The binder covered a largely helical surface of a histidine phosphatase family protein from Nocardia testacea, where leucines, alanines, a proline and a tyrosine lay among arginines and acidic loop residues.

Target sequence: MIMIRHGATGDHARDDIQGPGGGPGLSPRGYRQALGVANRLVIGQEAISAVYSTPLTSAVQTARLIATALHLPLSYDLPAPDRTSHPDSVEPRSAEVRQMGECLERIIERHPGETVILVCHRASIIAAELYFRPAPLESATGAVDHAGITEWECVPVENPEPRLRRWQRLRHNDIAHRMFDALGE

Starting minibinder, with two helices facing the target: SLEAELRRLRREYRRLDEIIREIEQRAKELGDKSPEVQRRYKYYFDLYIEVTEKILAVLAEIIAERRRQ

All structures and binding effects described here were computed, not measured.

## Mutant 1: K33T/R67N

The complex bearing K33T/R67N was predicted to be far looser than the starting one. Binder Lys33, in the loop, had no steady contact, and Arg67 only grazed target Leu70 and His71. The mutant could not be placed reliably, which these sparse contacts did not explain.

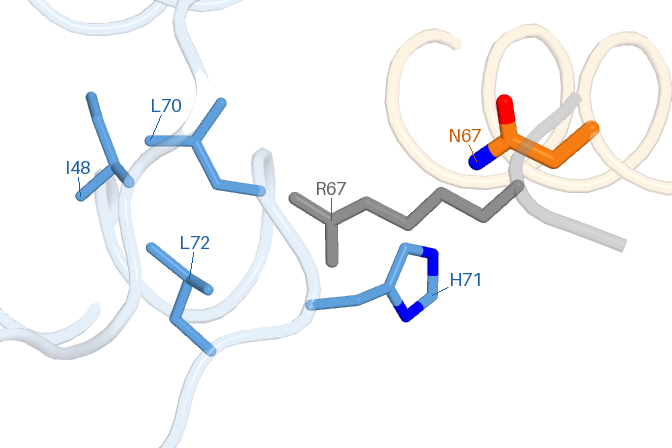
R67N beside target Leu70 and His71, with the old side chain gray, the new one orange and target residues blue. Here and below, any dashes link polar atoms that lie close in one sampled model; the description keeps to bonds found in a majority of the models.

## Mutant 2: E24A/Y41L

Following E24A/Y41L, the modelled complex was much less stable than the start. Binder Glu24 had formed a salt bridge with target Arg32, and binder Tyr41 had rested on target Pro28. No dependable arrangement emerged, perhaps for want of the charge, the ring or both.

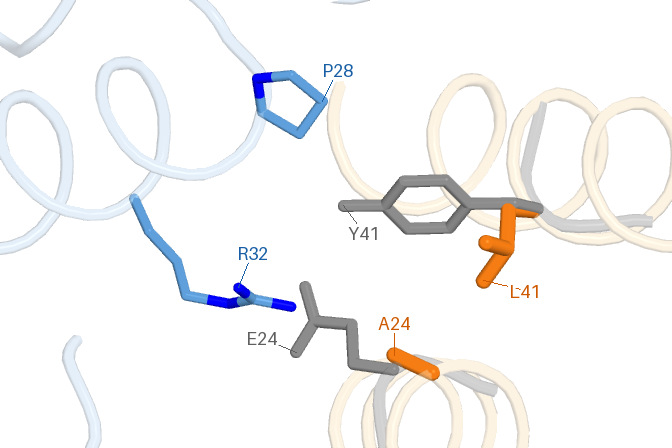
E24A/Y41L laid onto the earlier pose, near target Pro28 and Arg32.

## Mutant 3: E24A/K28I

For E24A/K28I, the computed verdict was strongly destabilizing against the start. Binder Lys28 had no lasting contact, and the mutant's placement was uncertain. Two losses sharing E24A suggested that the bridge to target Arg32 mattered in the starting design, though neither isolated it.

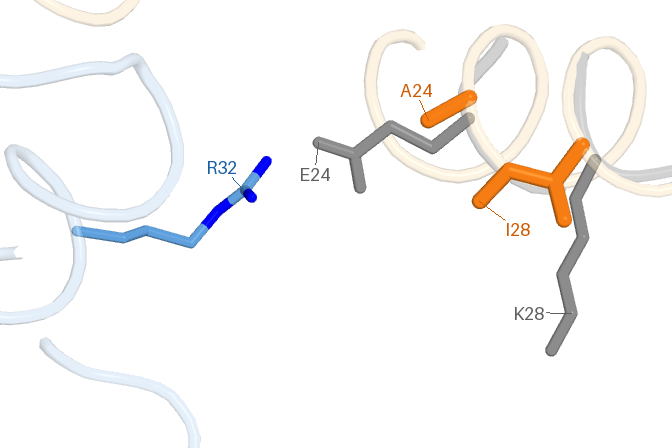
E24A/K28I laid onto the earlier pose, with target Arg32.

## Mutant 4: Y13W/Y41H

Y13W/Y41H was worth a look, because it greatly improved predicted binding, and it became the running best. On binder helix 1, Tyr13 had hydrogen-bonded to target Asp181 and the Leu183 backbone. Trp13 instead lay against target Arg32, Leu35 and Leu183, where its larger ring plausibly buried more nonpolar surface. Binder His41 kept the contact with target Pro28.

Binder Arg10 and Arg14 gained salt bridges to target Glu185 and Asp181, respectively, while binder Glu24 lost its bridge and Thr52 its hydrogen bond to target Tyr31. Neither edit could be credited alone.

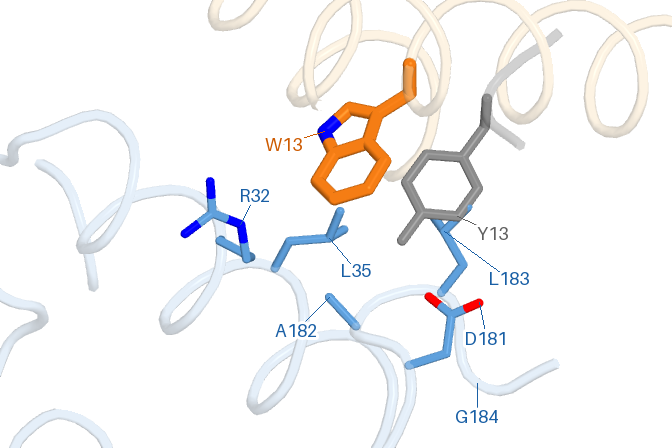
Y13W among target Arg32, Leu35, Asp181 and Leu183.

## Mutant 5: R21D/F45L

R21D/F45L was expected to weaken binding sharply relative to the running best. Binder Arg21 had sat near target Arg32, so an acid looked helpful, yet no trustworthy pose resulted. Binder Phe45 had covered target His12, Ser27, Pro28 and Tyr31, a patch leucine may have been too small to span.

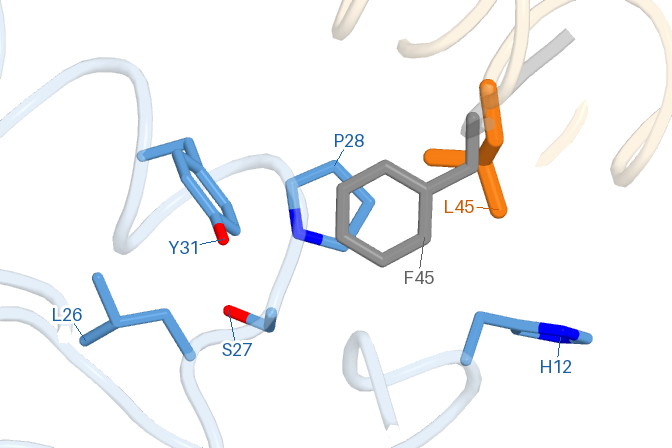
F45L against target His12, Ser27, Pro28 and Tyr31.

## Mutant 6: D17W/A57Y

The complex bearing D17W/A57Y was predicted to be looser than with the running best. Binder Asp17 had paired with target Arg32; tryptophan touched target Pro28, Arg29 and Arg32 but offered no countercharge. Binder Tyr57 found no steady partner, and Arg10 lost its bridge. The added packing apparently did not repay the lost ion pairs.

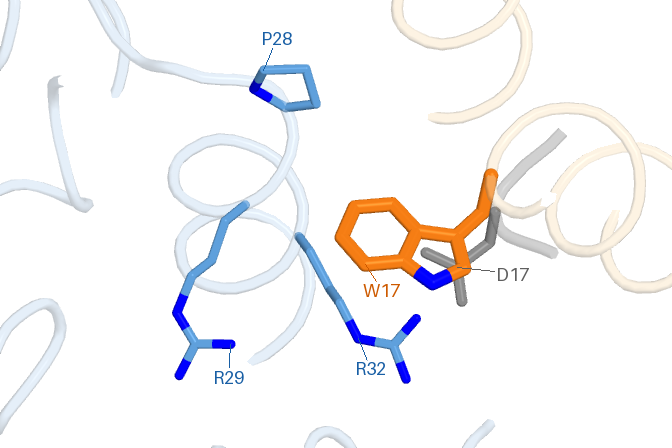
D17W beside target Pro28, Arg29 and Arg32.

## Mutant 7: I20V/L59E

Following I20V/L59E, the computed complex was much less stable, and its geometry uncertain. Binder Ile20 had touched target Pro28, and binder Leu59 target Val42. Shortening one side chain and charging the other may have spoiled both nonpolar contacts.

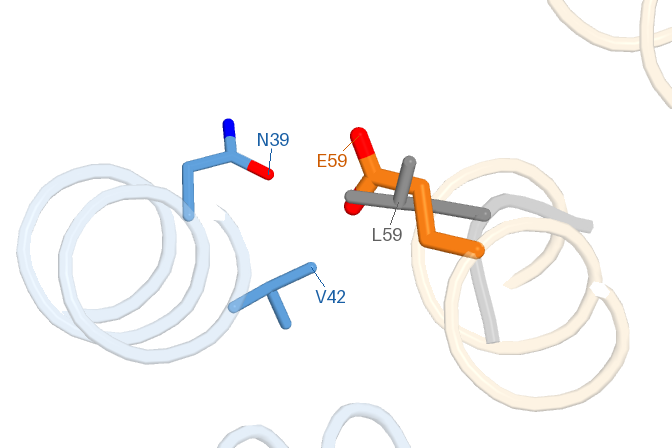
L59E near target Asn39 and Val42.

## Mutant 8: W13M/D46H

The predicted verdict on W13M/D46H was strongly destabilizing. Binder Met13 reached only target Leu35, whereas tryptophan had also reached Arg32 and Leu183. Binder position 46 made no steady contact before or after, so losing the broad ring was the likelier cause.

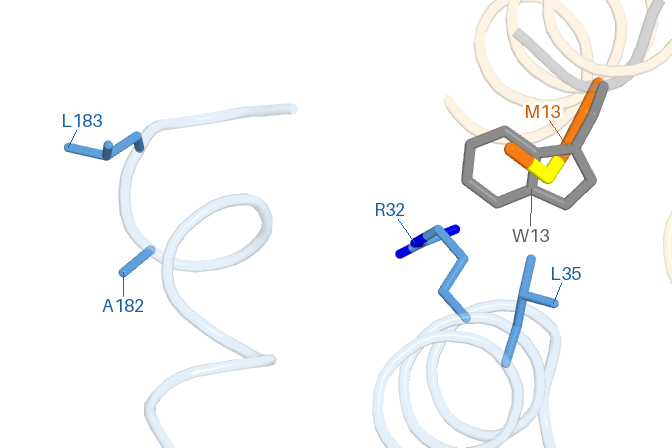
W13M among target Arg32, Leu35 and Leu183.

## Mutant 9: I49Q/E50L

I49Q/E50L deserved attention, because it badly impaired modelled binding. Binder Ile49 had nestled against target Arg14 and Tyr31. Glutamine added a hydrogen bond to that tyrosine but lost the arginine, while binder position 50 stayed out of contact. A new hydrogen bond need not offset the cost of burying a polar group.

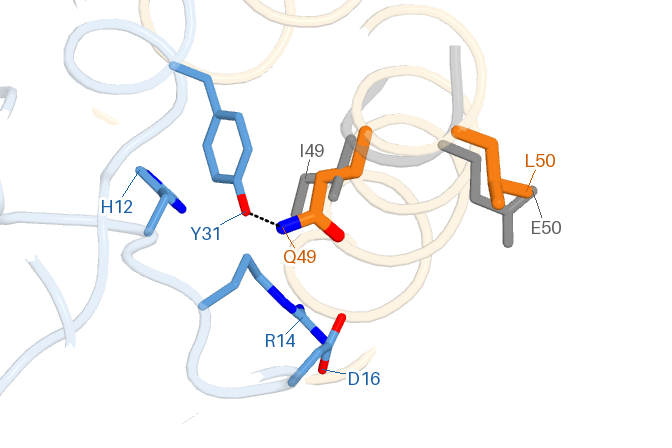
I49Q/E50L near target Arg14 and Tyr31.

## Mutant 10: R10Q/A60L

R10Q/A60L was expected to weaken binding greatly, and gave no reliable pose. Binder Arg10 had engaged target Glu185 and the Leu183 backbone, and glutamine lacked its charge. Binder Ala60 had sat against target Ala69 and His71, possibly leaving little room for leucine.

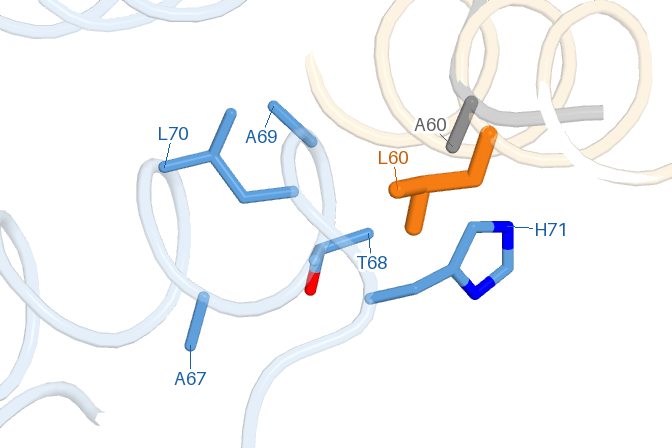
A60L laid onto the earlier pose, by target Ala69 and His71.

## Mutant 11: R10K/D17G

The complex bearing R10K/D17G was predicted to be far looser than with the running best. Neither new residue held the target, so the bridges to target Glu185 and Arg32 vanished, as did binder Arg14's to target Asp181. Glycine may also have loosened helix 1.

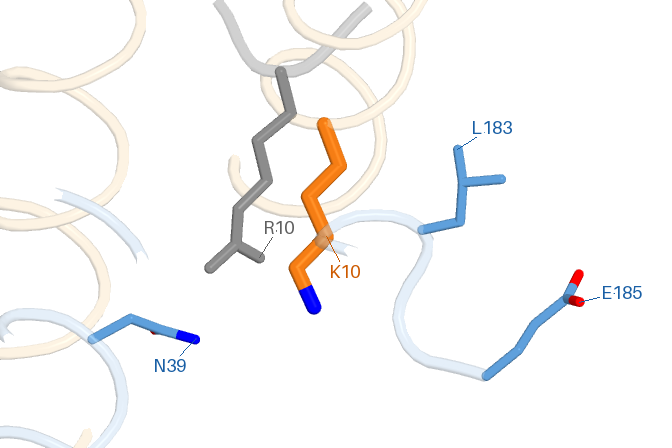
R10K near target Leu183 and Glu185.

## Mutant 12: H41V/E53M

Following H41V/E53M, the modelled complex was much less stable. Binder position 41 exchanged target Pro28 for His12, and binder Met53 settled on target Leu65 and Thr68, where glutamate had made little contact. Binder Tyr48 also left Pro28, so uncovering that target proline may have outweighed the gain.

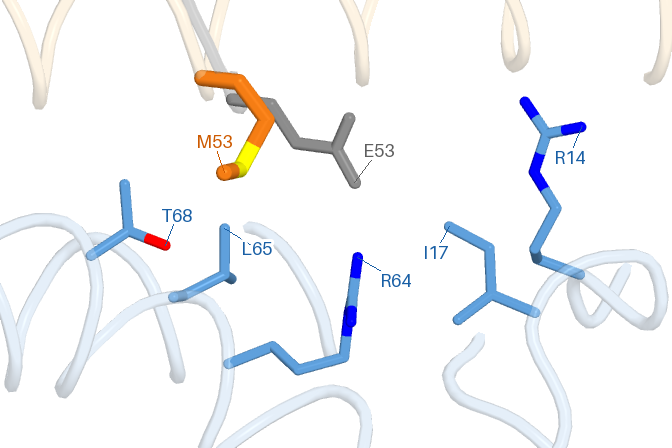
E53M beside target Leu65 and Thr68.

## Mutant 13: R21Y/L56I

For R21Y/L56I, the computed verdict was roughly neutral, and neither edit was kept. Binder Tyr21 shed both the repulsion from target Arg32 and the packing against it. Binder Ile56 retained target Leu35, Leu65 and Ala69 while trading Ala38 for Thr68, suggesting that this patch accepted different nonpolar shapes.

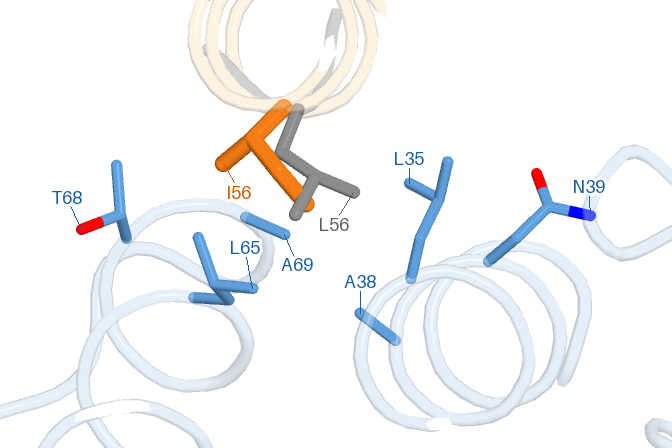
L56I among target Leu35, Leu65, Thr68 and Ala69.

## Mutant 14: R10K/Y48Q

R10K/Y48Q merited a look, because it greatly impaired predicted binding. This time binder Lys10 preserved the bridge to target Glu185, though not the backbone hydrogen bond. Binder Gln48 lost the tyrosine's hold on target Pro28 and Tyr31, and binder Leu56 slipped off target Leu35 and Ala38. The missing ring plausibly contributed.

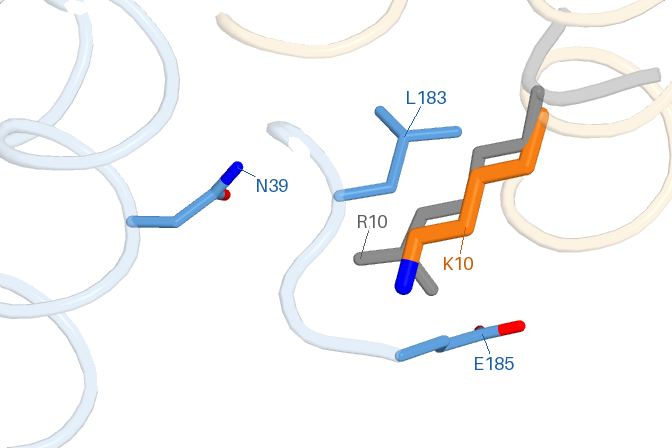
R10K with target Asn39, Leu183 and Glu185.

## Mutant 15: R10L/I20L

R10L/I20L was expected to weaken binding severely. Binder Leu10 lost target Leu183 and Glu185, and binder Leu20 lost target Pro28. The binder's Trp13 and Arg14 also released Leu183, suggesting that helix 1's contacts with this target loop depended on one another.

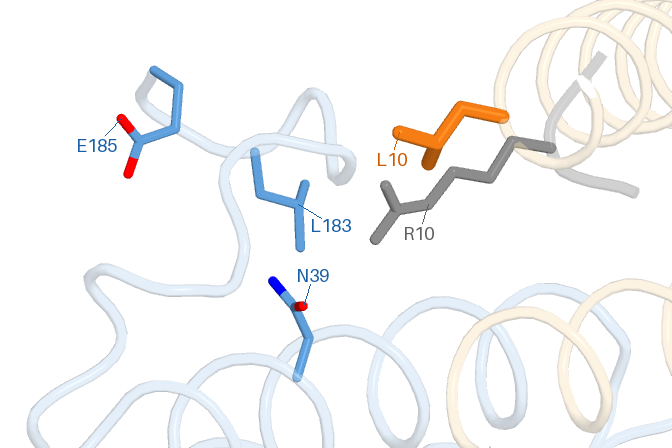
R10L near target Leu183 and Glu185.

## Mutant 16: E50D/L56E

The complex bearing E50D/L56E was predicted to be far looser than with the running best, with no convincing placement. Binder Glu50 had lacked a steady partner, but Leu56 had filled the patch of target Leu35, Ala38, Leu65 and Ala69. Burying a carboxylate there was probably costly.

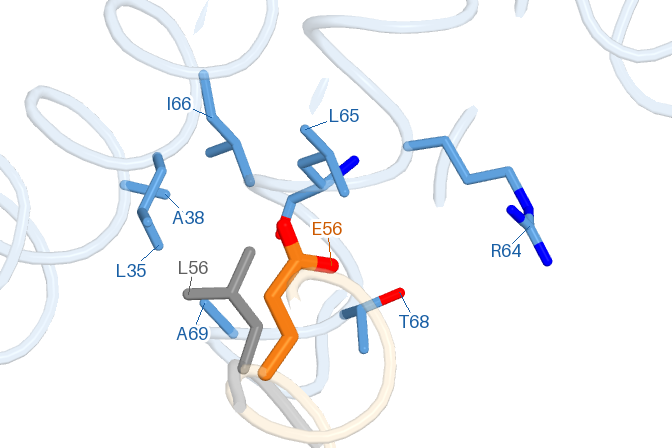
L56E laid onto the earlier pose, among target Leu35, Ala38, Leu65 and Ala69.

## Mutant 17: L56P/I63V

Following L56P/I63V, the modelled complex was more stable, and this became the running best. Binder Pro56 kept all four of leucine's partners, while Val63 only brushed target Val42, which isoleucine had pressed against. Binder Ala60 moved from target Ala69 to Val42, and binder Ile55 gained target Leu35.

Proline usually strains a helix. Here a bend might have seated helix 2 better, but the contacts did not establish that, and neither edit was tested alone.

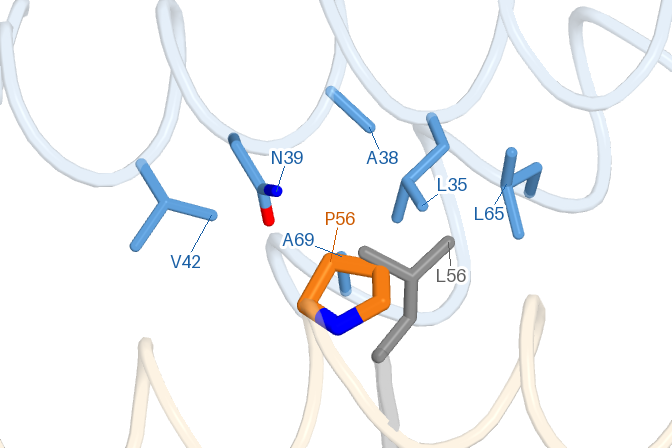
L56P among target Leu35, Ala38, Leu65 and Ala69.

## Mutant 18: I55V/P56V

The predicted verdict on I55V/P56V was about neutral, so the running best stood. Binder Val55 kept target Leu35 but lost Leu183; binder Val56 left target Leu35 and Ala38 and gained Thr68. New packing elsewhere, including binder Tyr48 on target Tyr31, may have compensated.

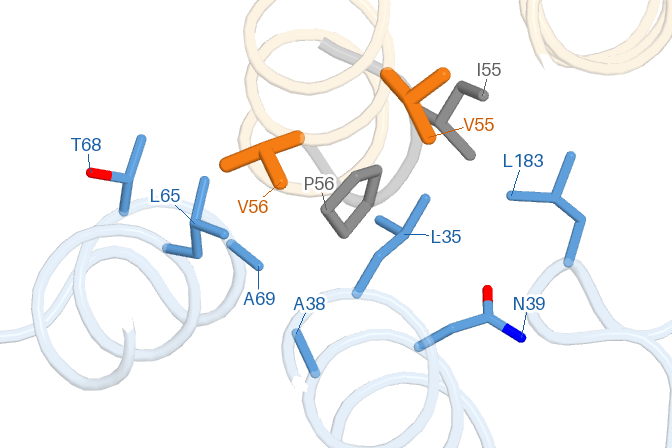
I55V/P56V near target Leu35, Leu65, Thr68 and Leu183.

## What the predictions favored

The best design carried Y13W/Y41H/L56P/I63V and was predicted to bind far better than the start.

Final sequence: SLEAELRRLRREWRRLDEIIREIEQRAKELGDKSPEVQRRHKYYFDLYIEVTEKIPAVLAEIVAERRRQ

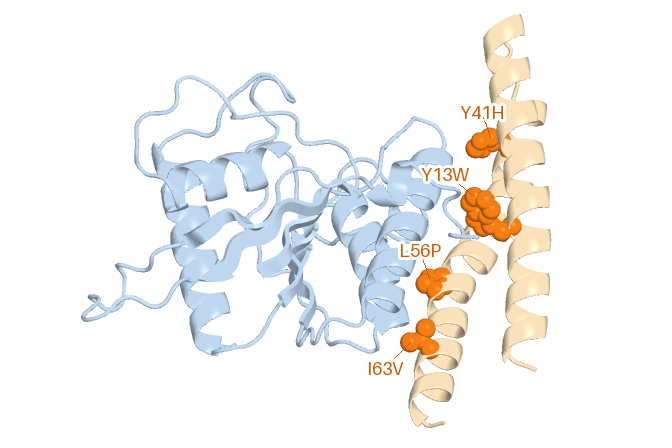
The final complex, with the target pale blue, the binder pale orange and side chains differing from the start as orange spheres.

On binder helix 1, the predictions favored tryptophan at 13, spanning target Arg32, Leu35 and Leu183, and isoleucine at 20 on target Pro28. Complementary charges flanked the tryptophan: arginines at 10 and 14 for target Glu185, and aspartate at 17 for target Arg32.

On helix 2, they favored rings at 41, 45 and 48 around target Pro28, and a nonpolar side chain at 49 against target Tyr31. Positions 55, 56, 59 and 60 suited nonpolar residues along target Leu35, Val42 and Leu65, with several shapes tolerated at 56 and a small one retained at 60.

The predictions disfavored mutants that put acids at 56 or 59, removed interface rings, or replaced binder Arg10 or Asp17. Because every mutant carried two edits, these preferences for single positions remained inferences.